The target is the ATP synthase epsilon chain from Actinomycetes: MALTVQIVGPDRTLWSGDAASVSVPAADGVLGILPGRQPVLAVLRPGKVTISQSGGASESVDIQGGFVSFDDDDVMIVVDEQDERRADNAEAAVEH

The starting binder is a nanobody, numbered sequentially along its chain: QVQLAESGGGLVQAGGSLRLSCAASGRISDFVFMGWFRQAPGKERDFVAGITIRSGRTYYADSVKGRFTITRDNYKNTLYLQMDSLKPEDTAVYYCKGIKASPDGYTATSVWGQGTLVTVSS

Backbone model:
Amino acid sequence: MALTVQIVGPDRTLWSGDAASVSVPAADGVLGILPGRQPVLAVLRPGKVTISQSGGASESVDIQGGFVSFDDDDVMIVVDEQDERRADNAEAAVEH
Amino acid sequence: QVQLAESGGGLVQAGGSLRLSCAASGRISDFVFMGWFRQAPGKERDFVAGITIRSGRTYYADSVKGRFTITRDNYKNTLYLQMDSLKPEDTAVYYCKGIKASPDGYTATSVWGQGTLVTVSS
């Protein structure tokens, strides 16, 4: 079994393909997704999405946040914009 | 269960335009995310464009950025894909997808339409 994975950003697809597993930086910590896992919808923190193959190879994608949807062995990760000028300044100003 | 129905596909010459519609049988405001995917013969189903329903943030594949525009109409419960400057490479069956959260907010359910064929001739 394999996962079908897409990681999409506002302007492009960041990663697409099959994988044996995916790890995502969920709010509660790293969340592992394997084929046959119960469906999940989770908000993601800044961190790494790690995509692992059955042969041991792995790739990672740095994200600023977003969400993950998993259902029927399909992983869809929708990520926030990575423009530091917009995101960092706006979020910092609001939190005060 | 909410159902999705695509329409607007057809035959168009390269450089032309089409507008796809995805009508929901219920409220699209119940979706977290909706999007368009396409599948050409012999290929995997690829992401085309998407939108977060509450915030309205849009997402595009690199191959369609600047040519396609996704929008939603909460009153008509319909998702749209405006496709301009069409190329033969855009020939595919286009599918609408919605992602719903469960009542507890922690699980997802995907809803797919039946697809609508777009053929772009040179």

All structures and effects on binding described here come from computer prediction, not from laboratory measurement.

Does V32I reduce the binder's affinity for the target?

Result: Yes, predicted affinity falls sharply. Val32 in CDR1 rests against the target's Phe67, and with isoleucine no reliable complex emerges. One extra carbon may be more than this spot can accommodate.

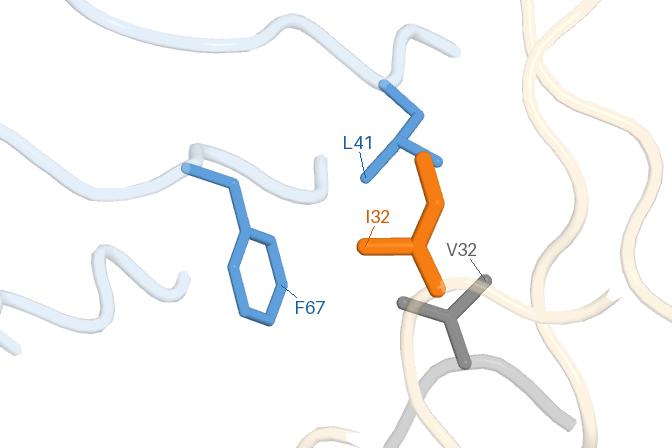
V32I near the target's Leu41 and Phe67, with the old side chain gray, the new one orange and target residues blue. Throughout, dashed lines are the polar contacts of just the one model drawn; the text follows the consensus of the predictions, so the two can differ.

Does R57Y/S110K undermine what the starting design already does well?

Result: Yes, the prediction is that it badly undermines it. Arg57 in CDR2 forms a salt bridge with the target's Asp80, and Ser110 in CDR3 hydrogen-bonds through its backbone to the target's Asp71. The variant has no dependable binding mode. Tyrosine cannot supply the salt bridge, but either substitution could be responsible.

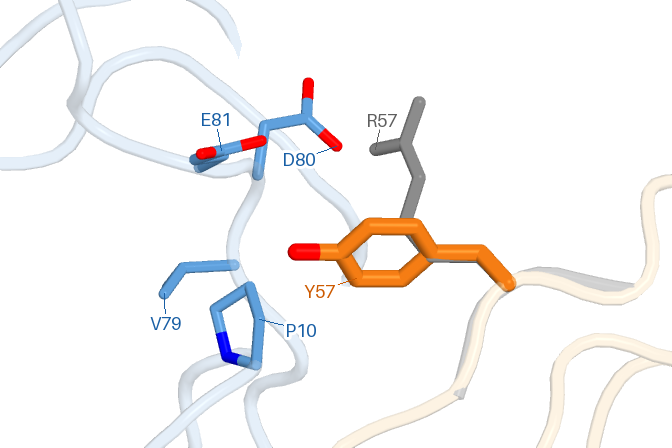
R57Y, overlaid on the earlier pose, near the target's Pro10, Val79, Asp80 and Glu81.

Would the A108Y variant outcompete the starting design for the target?

Result: No, it would be expected to lose by a wide margin. Ala108 in CDR3 nestles against the target's Leu41 and Ser69. Tyrosine leaves the binder's placement uncertain, probably because its ring needs far more room than a methyl group.

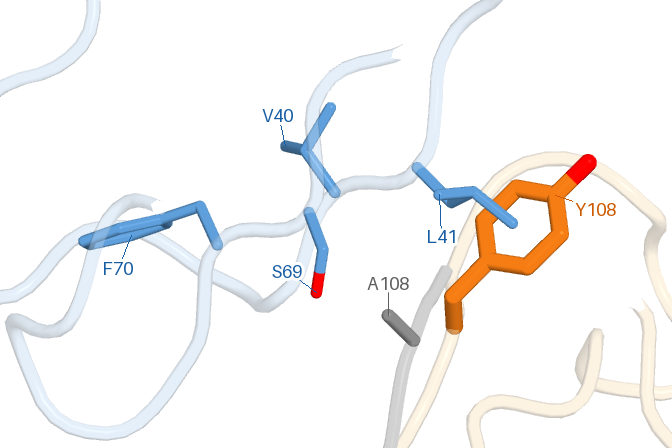
A108Y near the target's Val40, Leu41, Ser69 and Phe70.

Does A101L impair binding to the target?

Result: Yes, modelled binding is severely impaired. Ala101 in CDR3 only grazes the target's Leu41. Leucine might seem a natural hydrophobic partner, yet no convincing complex forms, and so faint a contact does not explain why.

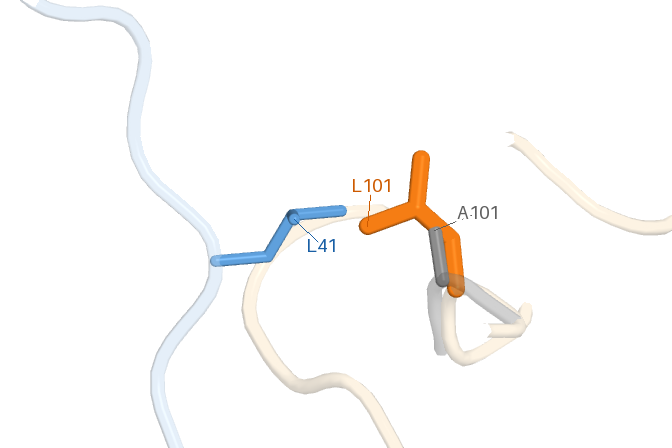
A101L, overlaid on the earlier pose, near the target's Leu41.

Is binding to the target enhanced by the S110L variant?

Result: No, predicted binding is greatly diminished. The binder's Ser110 makes its backbone hydrogen bond to the target's Asp71, whereas the leucine variant finds no settled position. A purely nonpolar side chain probably suits this acidic patch poorly.

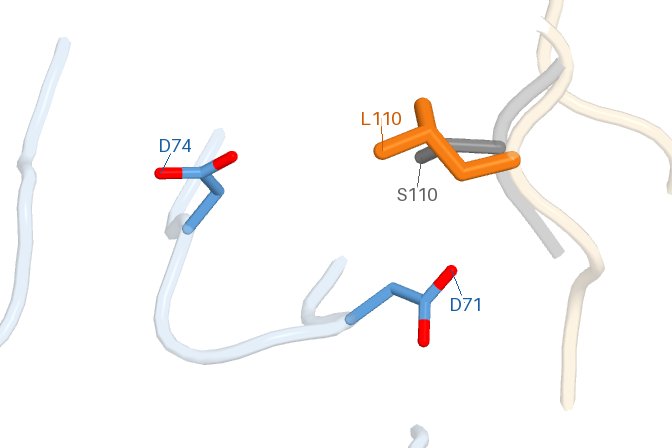
S110L, overlaid on the earlier pose, near the target's Asp71 and Asp74.

Does T52I reduce the binder's affinity for the target?

Result: No, predicted affinity rises greatly, and this variant becomes the best design so far. Thr52 in CDR2 just brushes the target's Phe67, and Ile52 has no consistent target contact. The contacts therefore do not explain the gain, though isoleucine might stabilize the binder's own loops.

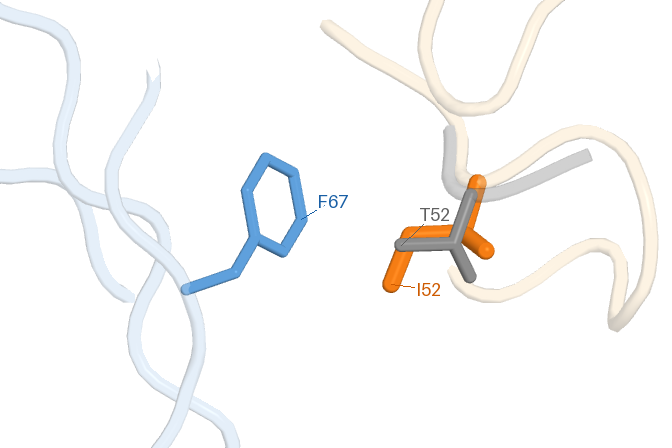
T52I near the target's Phe67.

Does R54A/K100Q undermine what the best design so far does well?

Result: Yes, it is predicted to undermine it. Neither position 54 in CDR2 nor position 100 in CDR3 touches the target consistently, before or after. Losing two positive charges could weaken attraction to this acidic protein, but the two effects cannot be separated.

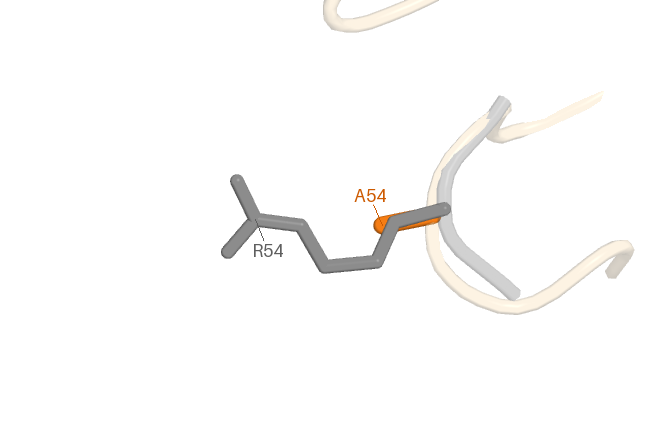
R54A, with no target residue close enough to be drawn.

Would the F33S variant outcompete the best design so far?

Result: No, the prediction has it losing heavily. Phe33 in CDR1 lies against the target's Phe67, Met76 and Val78, a hydrophobic surface on its strands. With serine the binder cannot be placed reliably, presumably because a small polar group leaves that surface uncovered.

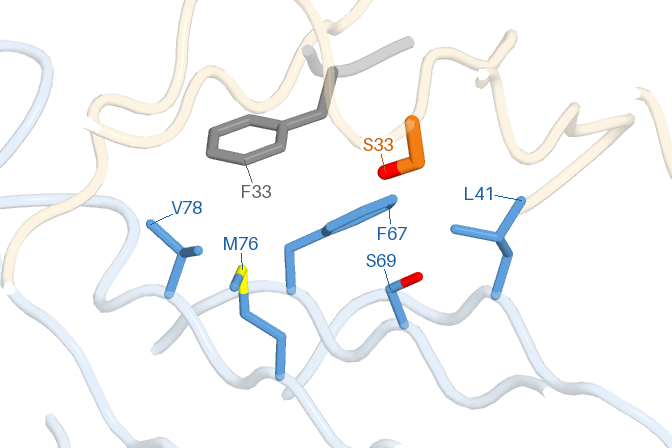
F33S near the target's Leu41, Phe67, Ser69, Met76 and Val78.

Does Y106A impair binding to the target?

Result: No, it improves modelled binding and is carried forward with T52I. Position 106 in CDR3 makes a backbone-to-backbone hydrogen bond with the target's Leu41 before and after, so the ring appears dispensable. The binder's Ser110 also trades packing against the target's Asp71 for an additional hydrogen bond to it, which suggests that the loop settles differently.

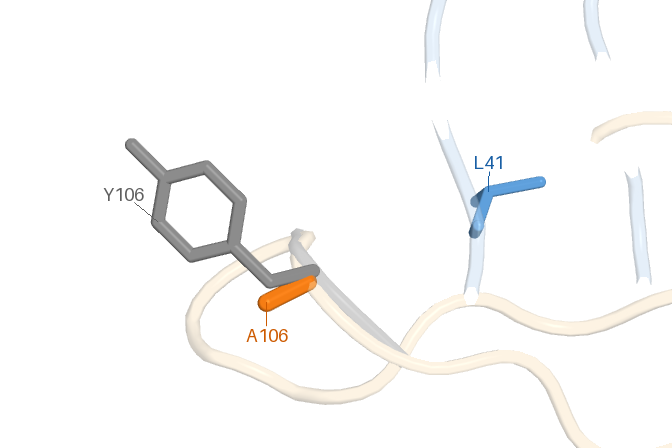
Y106A near the target's Leu41.

Is binding to the target enhanced by the A106G variant?

Result: No, computed binding is much diminished. The backbone bond to the target's Leu41 survives, but the binder's Ala108 loses contact with the target's Ser69. Unlike tyrosine and alanine, glycine has no side chain to restrain the backbone and may leave CDR3 too flexible.

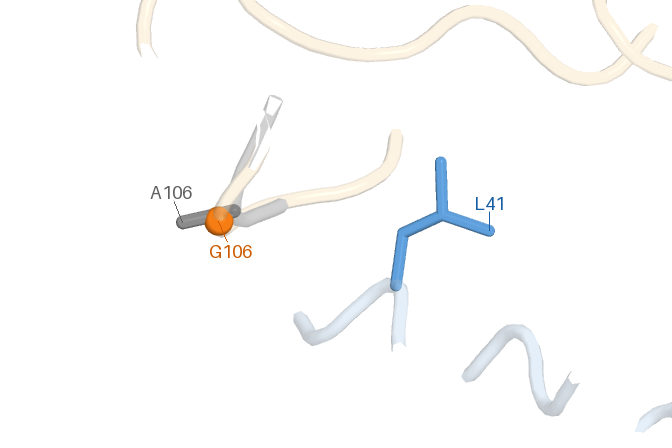
A106G near the target's Leu41.

Does Y59I reduce the binder's affinity for the target?

Result: Yes, predicted affinity drops steeply. Tyr59 in CDR2 covers the target's Val8, Gly9, Pro10 and Val78 and hydrogen-bonds to the backbone of its Val79. Isoleucine has neither the broad ring nor the hydroxyl, which probably explains why no trustworthy complex remains.

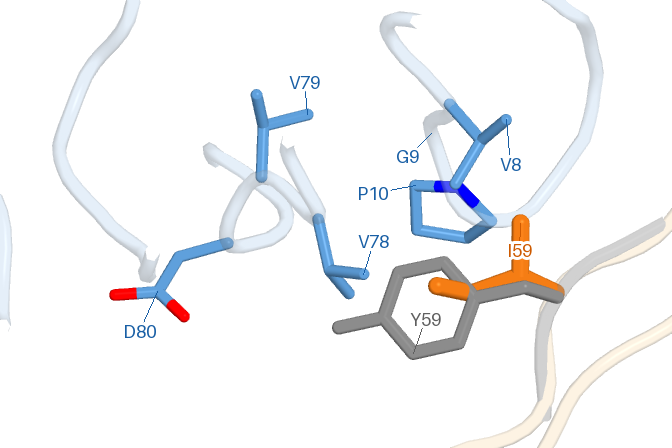
Y59I, overlaid on the earlier pose, near the target's Val8, Gly9, Pro10, Val78 and Val79.

Does S110Y undermine what the best design so far does well?

Result: Yes, in the prediction it seriously undermines it. The binder's Ser110 now holds the target's Asp71 through both backbone and side chain, while the tyrosine variant has no well-defined placement. Tyrosine keeps a hydroxyl but may carry it too far out to bond here.

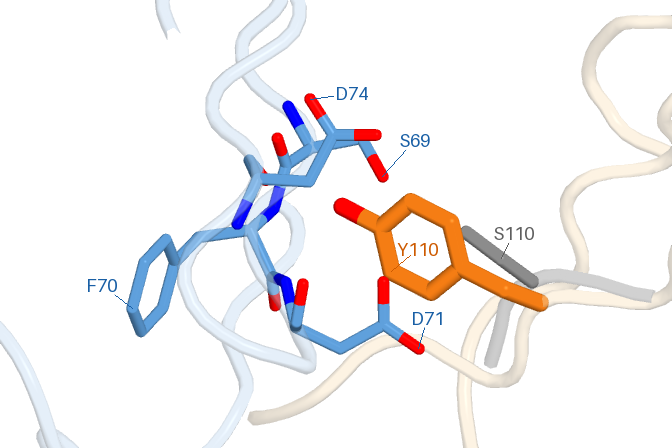
S110Y, overlaid on the earlier pose, near the target's Ser69, Phe70, Asp71 and Asp74.

Would the S110D variant outcompete the best design so far?

Result: No, it is expected to fall far behind. Serine's two hydrogen bonds to the target's Asp71 give way to an unresolved binding mode. Aspartate would put a negative charge beside the target's Asp71 and Asp74, so repulsion is a likely cause.

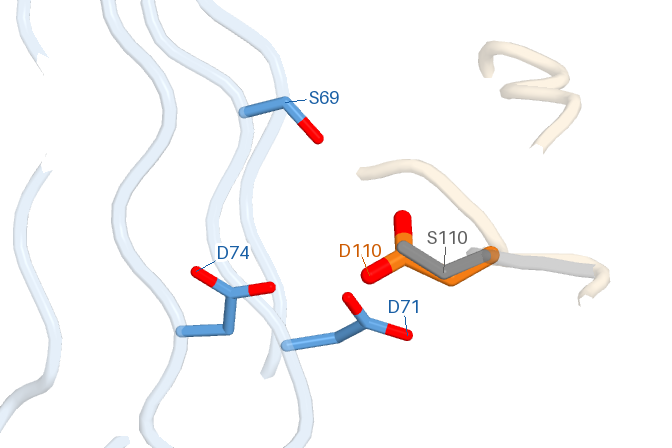
S110D, overlaid on the earlier pose, near the target's Ser69, Asp71 and Asp74.

Does G105S impair binding to the target?

Result: Yes, predicted binding is strongly impaired. Gly105 in CDR3 skims the target's Leu41, while serine makes no lasting contact. The binder's Thr107 and Ala108 also lose their packing against the target's Pro39 and Ser69, respectively. The loop may need a backbone shape that glycine adopts most easily.

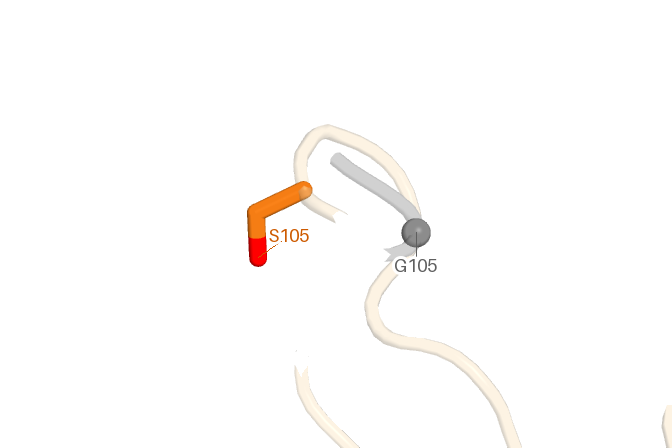
G105S, with no target residue close enough to be drawn.

Is binding to the target enhanced by the R57W/A101M variant?

Result: No, modelled binding is far weaker. At this stage the binder's Arg57 has only a marginal contact with the target's Asp80, as does its Ala101 with the target's Leu41. The variant yields no credible complex. Both positions have now fared badly twice with bulky uncharged residues, but the loss here cannot be assigned to either.

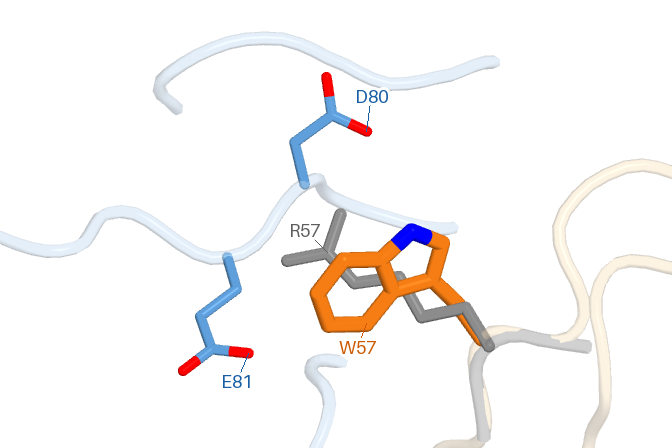
R57W, overlaid on the earlier pose, near the target's Asp80 and Glu81.

Does T107Q reduce the binder's affinity for the target?

Result: No, predicted affinity increases, and T107Q joins T52I/Y106A in the best design so far. Thr107 in CDR3 leans on the target's Pro39, and glutamine reaches its Gln38 as well. The longer polar side chain probably helps by covering more of this stretch.

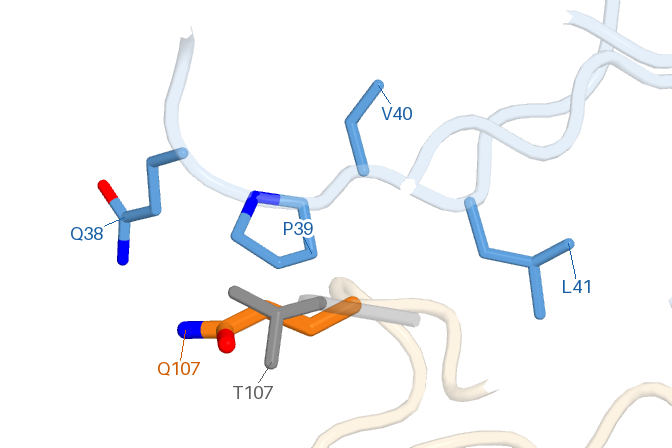
T107Q near the target's Gln38, Pro39, Val40 and Leu41.

Does T109P undermine what the best design so far does well?

Result: Yes, it is computed to undermine it severely. Thr109 in CDR3 hardly meets the target's Asp71, yet with proline the binder has no clear docking position. Proline restricts the backbone and removes an amide hydrogen, which could distort the loop between the binder's contacting residues 108 and 110.

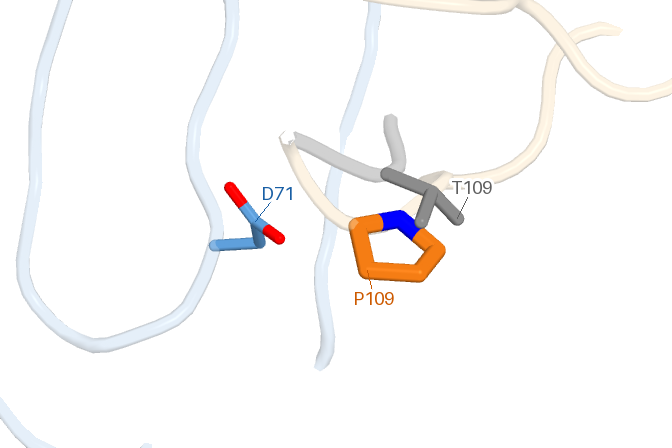
T109P, overlaid on the earlier pose, near the target's Asp71.

Would the Q107T/A108P variant outcompete the best design so far?

Result: No, it is predicted to lose. Binder residue 107 gives up the target's Gln38 and only brushes Pro39 and Leu41. Residue 108 shifts from the target's Leu41 and Ser69 to its Pro39, Val40 and Leu41. Undoing the helpful glutamine could account for the loss, so proline's own effect is unclear.

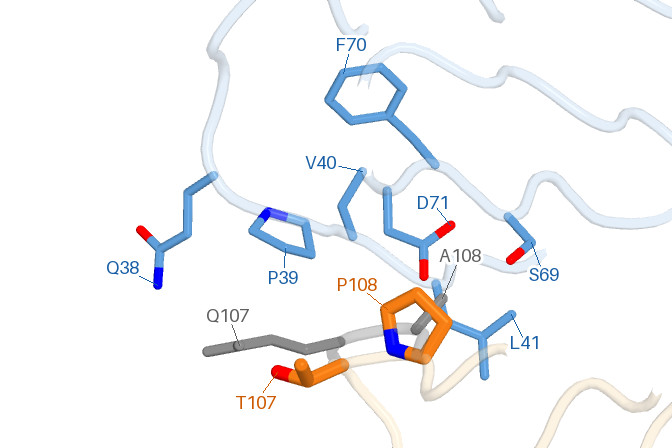
Q107T/A108P near the target's Gln38, Pro39, Val40, Leu41 and Ser69.

Does Q107T/S110H impair binding to the target?

Result: No, it improves predicted binding, and both substitutions are kept. The binder's Thr107 again touches Pro39 without reaching Gln38 on the target. His110 retains serine's backbone bond to the target's Asp71, hydrogen-bonds to its Ser69 and Asp74, and packs against all three and Phe70. Framework Phe37 also gains contact with the target's Gln6.

This variant differs from the earlier T52I/Y106A design only at position 110, so the gain over that design belongs to histidine. Its compact ring can both donate and accept hydrogen bonds, and probably fits this polar patch in a way that leucine, tyrosine and aspartate do not.

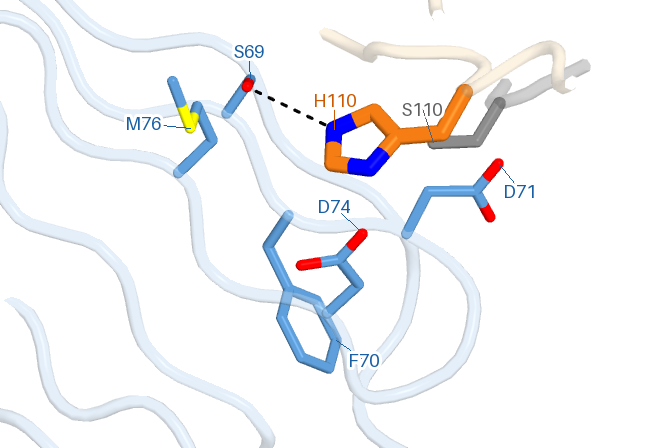
S110H near the target's Ser69, Phe70, Asp71, Asp74 and Met76.

The best design overall carries T52I/Y106A/S110H and is predicted to bind far better than the start, with a confidently modelled interface: QVQLAESGGGLVQAGGSLRLSCAASGRISDFVFMGWFRQAPGKERDFVAGIIIRSGRTYYADSVKGRFTITRDNYKNTLYLQMDSLKPEDTAVYYCKGIKASPDGATATHVWGQGTLVTVSS

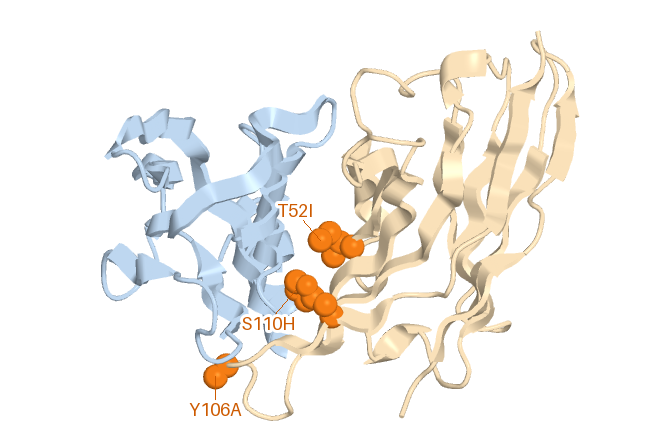
The final complex, with the target pale blue, the binder pale orange and side chains that differ from the start as orange spheres.

The predictions favor a binder that covers the target's hydrophobic strands with aromatic side chains: Phe33 against the target's Phe67, Met76 and Val78, and Tyr59 along its Val8 to Pro10, bonded to the backbone of Val79. Framework Phe37 and Phe47 extend this cover, though neither was varied. Around it, the binder's Arg54, Lys65 and Lys97 pair with the target's Glu95, Asp11 and Asp74 in the final model, so positive charge seems to suit the rim.

In CDR3, the predictions favor Gly105, alanine at 106 with its backbone bonded to the target's Leu41, a small Ala108, and histidine at 110 facing the target's Ser69, Asp71 and Asp74. Glutamine helps at 107 but is untested alongside His110. Isoleucine is strongly favored at 52 in CDR2, despite making no steady contact.

The predictions disfavor replacing the aromatics at binder positions 33 and 59 with smaller residues, adding bulk at 32, 101 or 108, and placing leucine, tyrosine or aspartate at 110. They also argue against substitutions likely to reshape CDR3: serine at 105, glycine at 106 and proline at 109.